Nanobody design review for an EexN family lipoprotein

The target is an EexN family lipoprotein from Enterobacteriaceae: MKKNIIIVAFISLIGASGCDDKIYDVSYYKDHKEQAIETIKQCKDGSIKDENCKNAKAAIKELNSEKLFKDTLK

The starting nanobody, numbered sequentially rather than by an antibody scheme, is: QWQLVESGGGLVQAGGSLRLSCTASGFAISSHMTGWYRQTAGNEREWVAFISVSGSADYADSVKGRFTISRDNAKNTVYLQMNSLKPEDTAVYYCAALDTDRGPRLHWGQGTPVTVSS

Computed backbone of the complex, before any changes:
Amino acid sequence: MKKNIIIVAFISLIGASGCDDKIYDVSYYKDHKEQAIETIKQCKDGSIKDENCKNAKAAIKELNSEKLFKDTLK
Amino acid sequence: QWQLVESGGGLVQAGGSLRLSCTASGFAISSHMTGWYRQTAGNEREWVAFISVSGSADYADSVKGRFTISRDNAKNTVYLQMNSLKPEDTAVYYCAALDTDRGPRLHWGQGTPVTVSS
Repeated sequence: MKKNIIIVAFISLIGASGCDDKIYDVSYYKDHKEQAIETIKQCKDGSIKDENCKNAKAAIKELNSEKLFKDTLK
Repeated sequence: QWQLVESGGGLVQAGGSLRLSCTASGFAISSHMTGWYRQTAGNEREWVAFISVSGSADYADSVKGRFTISRDNAKNTVYLQMNSLKPEDTAVYYCAALDTDRGPRLHWGQGTPVTVSS
């Protein structure tokens, strides 16, 4: 529990260190859904304000649309 | 009015290839998820492939490695390249587009029949 909080919190801050300029595209976030969800949370609280916010949201929207397309009966 | 018009279906021998086309009007395929379903006699339509707004594609397990979906946004057209065709691929193939603007639903073309003879 304590390791999870420290690792996740520091990974979010330290993992972003030197990667603040790194913009992951929609394709990346579609393959890393948990990271996309966490990125959206960080965008809502203001920790991230770059194009990652738009791209992570688009990835979740696309994943939802893909499920709808495959599973929608006509 | 959204319209989808399929073409390219026909009769082909097993092991052969066909390319289906689906031309859209009334909306841009660059902005809406599109793809293919197929239907055999007496059965419900089954999903075959889609291409997402970002250009990402996925396939039903039964067609992976044999079918490729692509699009040409300038022609507003989606393609299904079907290789290594099997008699089990015999169906009416339908182009579909996902409309989430007014509610989640699929818009359908009229279908193009494909027959794969053994």

Every structure here is predicted, and every verdict on binding is computed from those models rather than measured.

Round 1 makes two mutations in the binder's CDR2, phenylalanine 50 to tyrosine and aspartate 58 to serine, and the pair is predicted to impair binding. In the starting design, Phe50 lies against target Glu66, Phe69 and Lys70, while Asp58 only grazes Lys70. The variant cannot be placed reliably on the target. Burying a hydroxyl or removing a negative charge near a lysine could each be costly, but their effects cannot be separated. The starting design remains the incumbent.

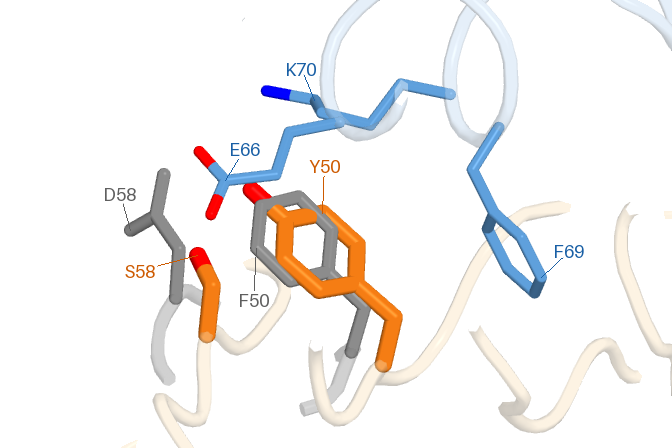
Phenylalanine 50 to tyrosine and aspartate 58 to serine, with old side chains gray, new ones orange and target Glu66, Phe69 and Lys70 blue. Throughout, dashed lines are the polar contacts of just the one model drawn; the text counts only contacts that most of the models share.

Round 2 changes leucine 106 to phenylalanine in CDR3 and leaves predicted binding about level. The ring keeps the leucine's contact with target Phe69 and trades Thr72 for Leu68. Elsewhere, gains such as a salt bridge from binder Asp58 to target Lys70 appear to offset losses that include hydrogen bonds from binder Tyr37 and Ser56. The mutation is not kept.

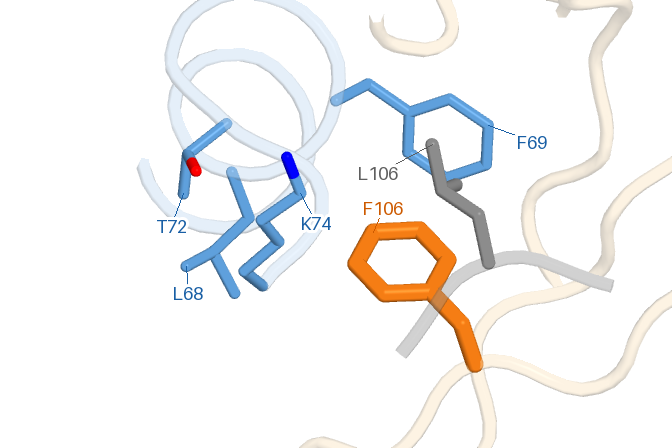
Leucine 106 to phenylalanine, beside target Leu68, Phe69, Thr72 and Lys74.

Round 3 combines alanine 28 to proline with methionine 33 to proline in CDR1, with no appreciable effect on predicted binding. Position 28 has no stable contact with the target in either form. Met33 rests on target Ser65, Glu66 and Phe69, whereas Pro33 only brushes Ser65 and Phe69. Binder Asp58 pairs with target Lys70, which may compensate, though it also approaches the like-charged Glu66. The incumbent stands.

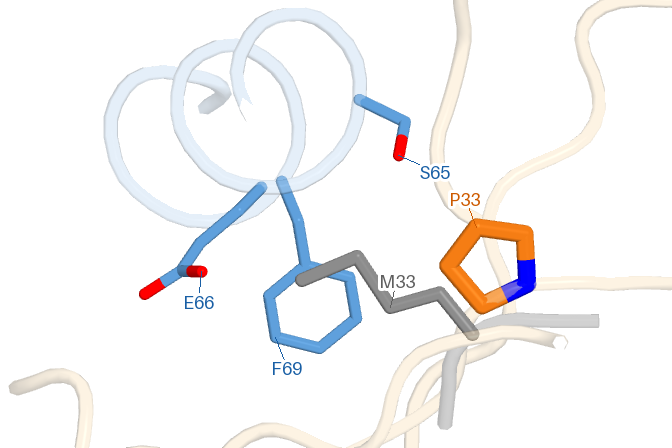
Methionine 33 to proline, with target Ser65, Glu66 and Phe69.

In round 4, serine 54 to asparagine in CDR2 is predicted to impair binding. Ser54 hydrogen-bonds to target Glu62 through both its backbone and its hydroxyl. The longer amide plausibly cannot reproduce that close grip on the carboxylate, although the variant's placement is too uncertain to show what is lost. Serine stays.

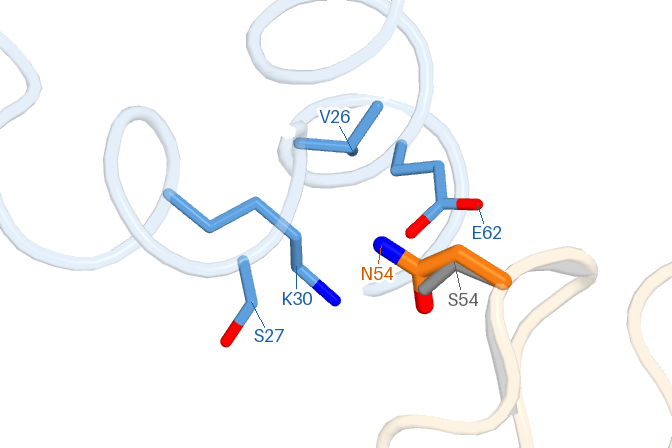
Serine 54 to asparagine, overlaid on the earlier design's pose, near target Val26, Ser27, Lys30 and Glu62.

Round 5 mutates glycine 35 to alanine at the end of CDR1 and is predicted to impair binding severely. Gly35 sits just within reach of target Phe69, and the alanine variant yields no dependable model of the complex. A likely reading is that glycine leaves room for the target's ring and that even a methyl group intrudes. Glycine is retained.

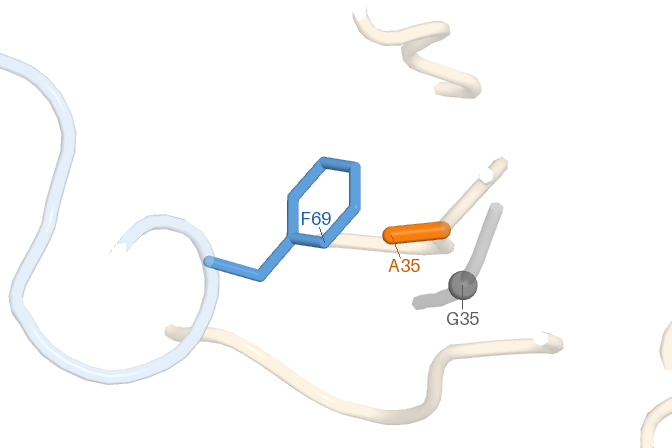
Glycine 35 to alanine, next to target Phe69.

Round 6, leucine 98 to methionine in CDR3, is predicted to impair binding. Leu98 nestles against Ser65 and Leu68 on the target's helix. Methionine is also hydrophobic, so the leucine's branched shape may be what matters, but there is no trustworthy pose of the variant to confirm this. The incumbent is unchanged.

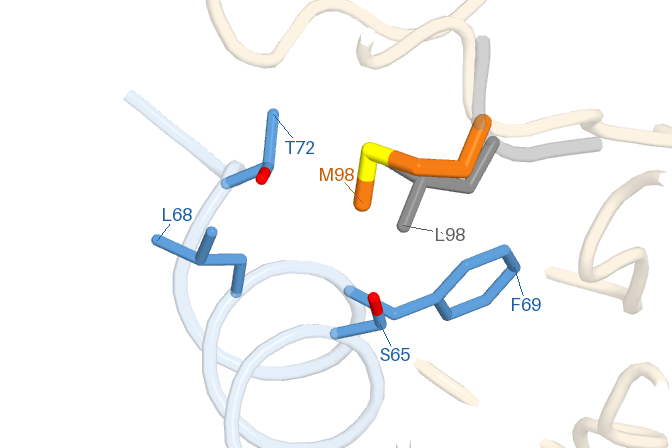
Leucine 98 to methionine, with target Ser65, Leu68, Phe69 and Thr72.

Round 7 changes methionine 33 to leucine in CDR1, which is predicted to improve binding. Both side chains cover target Ser65, Glu66 and Phe69, so the contacts alone do not explain the gain. Leucine has fewer rotatable bonds and may fill the same space while giving up less freedom. The Leu33 design becomes the incumbent.

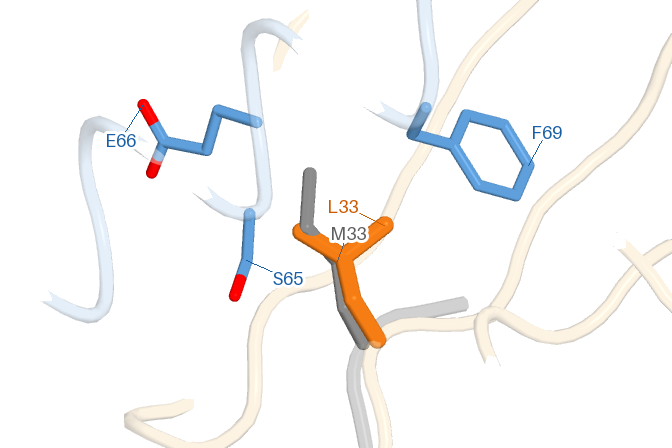
Methionine 33 to leucine, facing target Ser65, Glu66 and Phe69.

Round 8 applies leucine 106 to phenylalanine to the new incumbent, and predicted binding hardly moves. Here either residue leans on target Phe69. Binder Asp58 gains a salt bridge to target Lys70 while binder Tyr37 loses its hydrogen bond to that lysine's backbone, perhaps an even exchange. Leu106 stays in place.

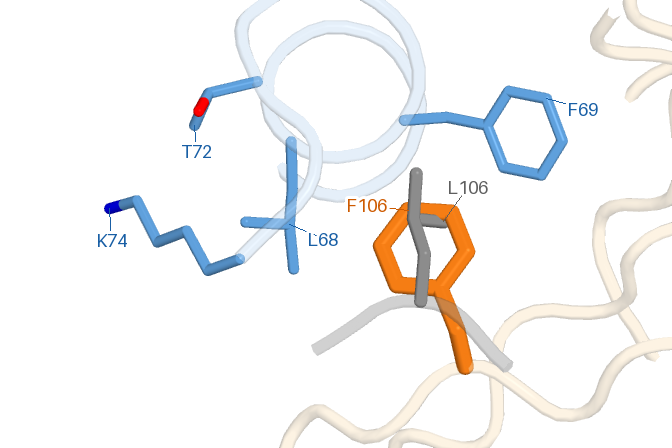
Leucine 106 to phenylalanine, with target Leu68, Phe69, Thr72 and Lys74.

In round 9, phenylalanine 50 to isoleucine is predicted to be roughly neutral for binding. Isoleucine still meets target Glu66 and Phe69 but gives up Lys70. That lysine pairs with binder Asp58, and binder Tyr37 adds a hydrogen bond to the backbone of target Thr72. An aromatic ring therefore seems dispensable at position 50, but the incumbent keeps it.

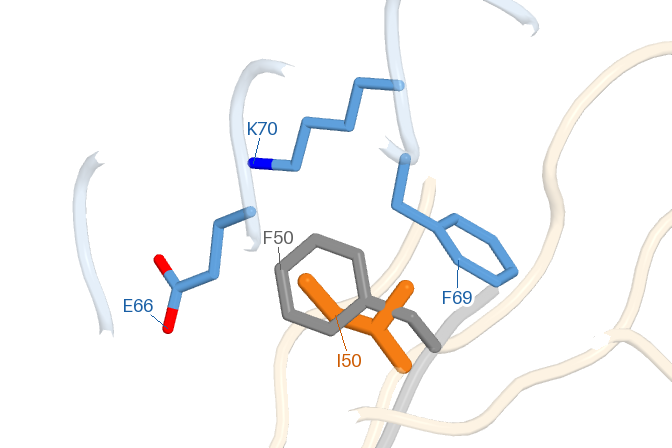
Phenylalanine 50 to isoleucine, beside target Glu66, Phe69 and Lys70.

Round 10 takes serine 56 to lysine in CDR2 and is predicted to impair binding. In the incumbent, Ser56 lightly touches target Lys30 and Glu62, and the new lysine makes similarly faint contact with target Ser27 and Lys30. Placing a positive charge beside Lys30 is probably unfavorable, and the salt bridge gained between binder Asp58 and target Lys70 does not make up the difference. The mutation is dropped.

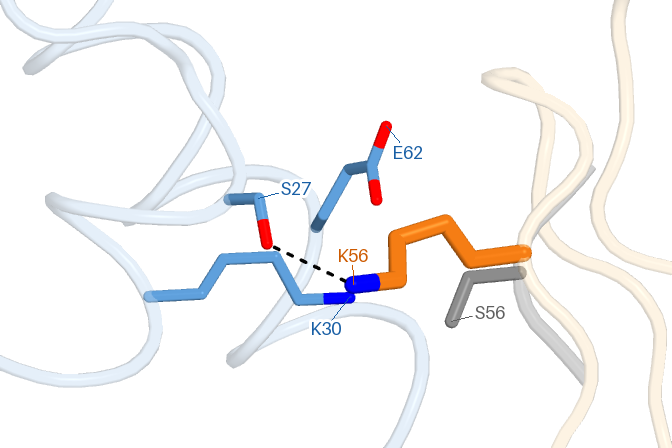
Serine 56 to lysine, near target Ser27, Lys30 and Glu62.

Round 11 pairs leucine 33 to methionine with leucine 98 to isoleucine, and together they are predicted to impair binding. Both positions keep their target partners, while target Lys70 exchanges its backbone hydrogen bond with binder Tyr37 for a salt bridge with binder Asp58. Undoing round 7 could be enough to explain the decline, so the isoleucine's own effect is unclear. Both leucines remain.

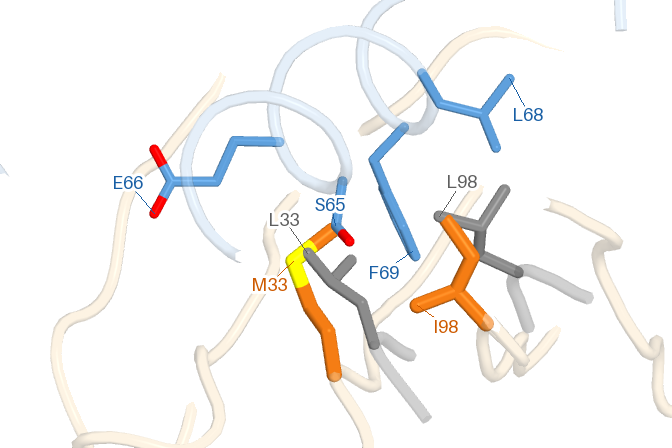
Leucine 33 to methionine and leucine 98 to isoleucine, with target Ser65, Glu66, Leu68 and Phe69.

With serine 56 to glycine in round 12, predicted binding is essentially unchanged. The serine's glancing contacts with target Lys30 and Glu62 disappear at no evident cost. This suggests that round 10 suffers from adding lysine more than from removing serine. The incumbent holds.

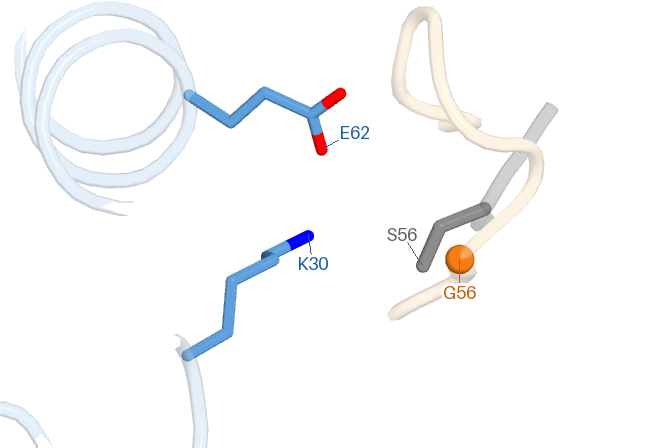
Serine 56 to glycine, beside target Lys30 and Glu62.

Round 13 changes valine 53 to histidine in CDR2, a mutation predicted to impair binding. Either residue only skims target Glu62, but neighboring binder Ser52 stops packing against that glutamate. The larger ring may nudge the loop out of position while adding no useful contact of its own. Histidine is not adopted.

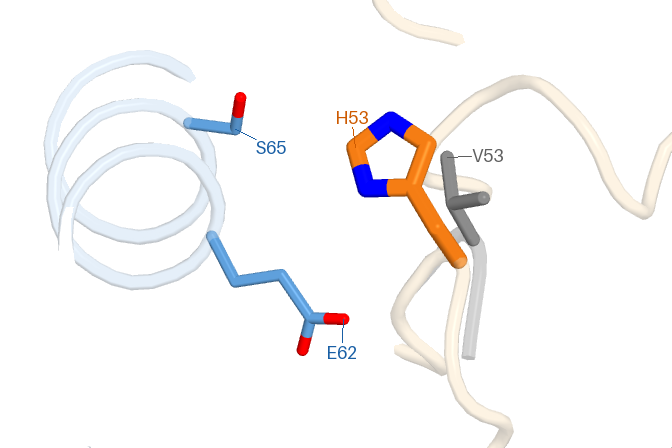
Valine 53 to histidine, with target Glu62 and Ser65.

Round 14 joins serine 52 to threonine with valine 53 to proline, and the combination is predicted to improve binding. Thr52 preserves the hydrogen bond and packing with target Glu62 and, with its extra methyl group, also reaches Glu66. Pro53 settles against Glu62 more fully than valine does, and binder Ser54 now meets target Val26. Proline may also steady the loop, though neither mutation is tested alone. Both pass into the incumbent alongside Leu33.

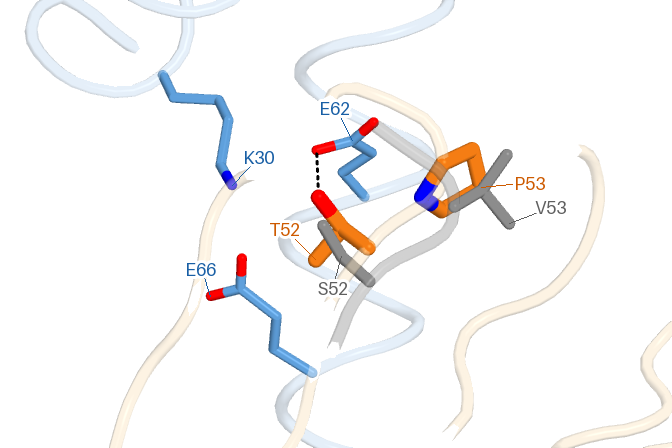
Serine 52 to threonine and valine 53 to proline, near target Lys30, Glu62 and Glu66.

In round 15, proline 53 to tyrosine and leucine 98 to methionine are predicted to impair binding sharply. Tyr53 lies against target Lys61 and Glu62 and hydrogen-bonds to the backbone of target Ala58, while Met98 adds target Phe69 to its partners. Binder Ser54 loses target Val26, but the contacts hardly account for so large a fall. Methionine is already unfavorable alone in round 6, and replacing the proline may compound that by reshaping CDR2. Neither mutation is kept.

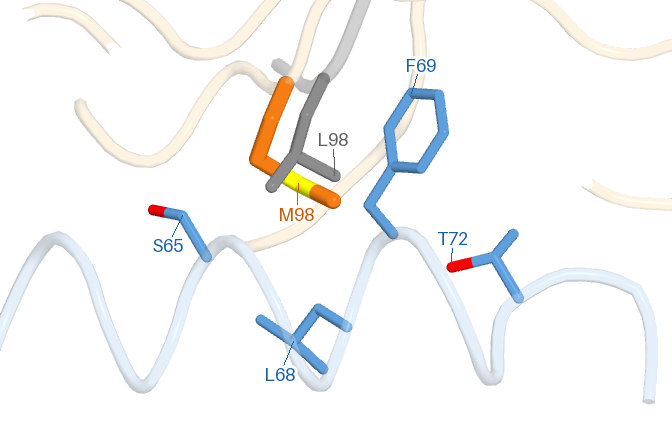
Leucine 98 to methionine, beside target Ser65, Leu68, Phe69 and Thr72.

Round 16 introduces phenylalanine 50 to threonine and leucine 98 to threonine, which jointly are predicted to impair binding. Thr50 holds on to target Phe69 but loses Glu66 and Lys70, while Thr98 keeps target Ser65 and Leu68 and adds Phe69. Two small, polar residues probably cover this hydrophobic patch less well, although the cost cannot be assigned to either one. The incumbent stays.

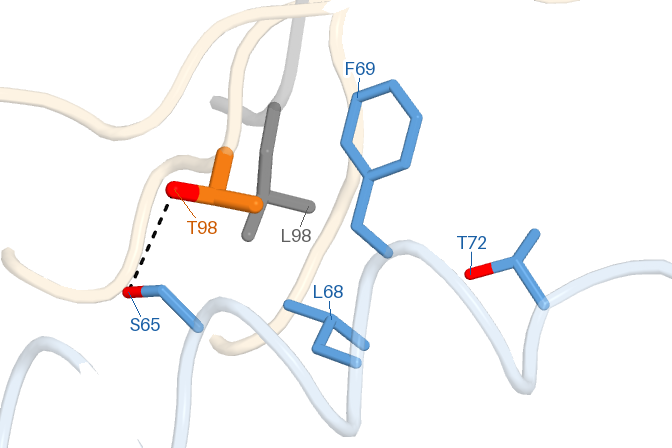
Leucine 98 to threonine, with target Ser65, Leu68, Phe69 and Thr72.

Round 17 combines histidine 32 to valine in CDR1 with leucine 106 to phenylalanine and is predicted to improve binding. Neither residue at position 32 makes lasting contact with the target. Phe106 keeps target Phe69 and trades Thr72 for the more hydrophobic Leu73. In addition, binder Glu44 meets target Lys74, and binder Asp101 forms a salt bridge with target Lys61. Since Phe106 alone is neutral in rounds 2 and 8, the gain may reflect an indirect effect of Val32, the altered CDR2 background or cooperation among them. Both mutations are carried forward.

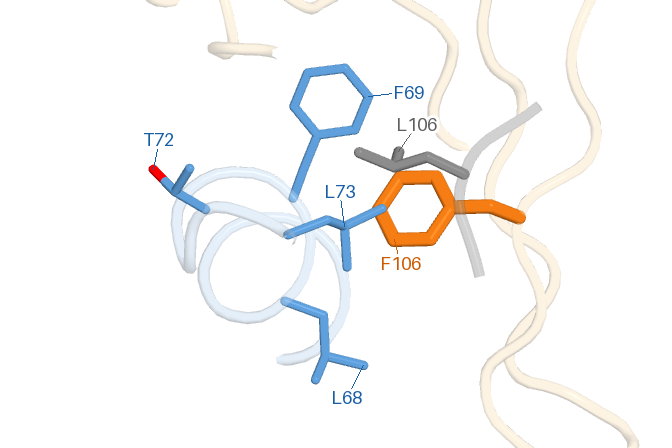
Leucine 106 to phenylalanine, near target Leu68, Phe69, Thr72 and Leu73.

The best design overall differs from the start by Val32, Leu33, Thr52, Pro53 and Phe106. Together these are predicted to improve binding greatly, although the interface is modelled with only moderate confidence. Its sequence is: QWQLVESGGGLVQAGGSLRLSCTASGFAISSVLTGWYRQTAGNEREWVAFITPSGSADYADSVKGRFTISRDNAKNTVYLQMNSLKPEDTAVYYCAALDTDRGPRFHWGQGTPVTVSS

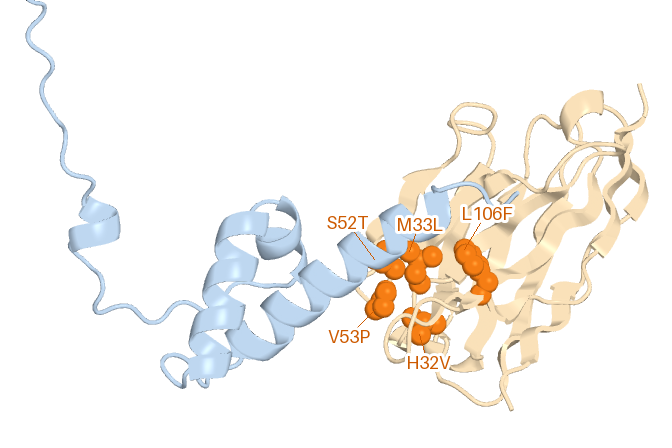
The whole final complex, with the target pale blue, the binder pale orange and the side chains that differ from the start as orange spheres.

The predictions favor a binder that surrounds target Phe69 and its neighbors with closely fitted hydrophobic side chains. Binder Leu33, Tyr37, Trp47, Phe50, Ala96 and Phe106 all meet that ring, with Tyr37 also hydrogen-bonding to its backbone and Gly35 apparently leaving it room. Binder Leu98 covers target Ser65 and Leu68, and binder Phe106 and Trp108 extend the patch to target Leu73. Leucine is preferred to methionine at both 33 and 98, while position 50 accepts phenylalanine or isoleucine.

The other favored anchor is a compact CDR2 around target Glu62, with small hydroxyl-bearing residues at binder positions 52 and 54 and proline between them. Binder Asp58 and Asp101 complement target Lys70 and Lys61, though the Asp58 salt bridge also appears in neutral and poorer variants and is no sign of progress by itself. The models argue most clearly against adding even a methyl group at binder position 35, and also against asparagine at 54, lysine at 56 and histidine at 53. Tyrosine at 50 or 53 and threonine at 50 or 98 look unpromising too, but that evidence comes only from paired mutations.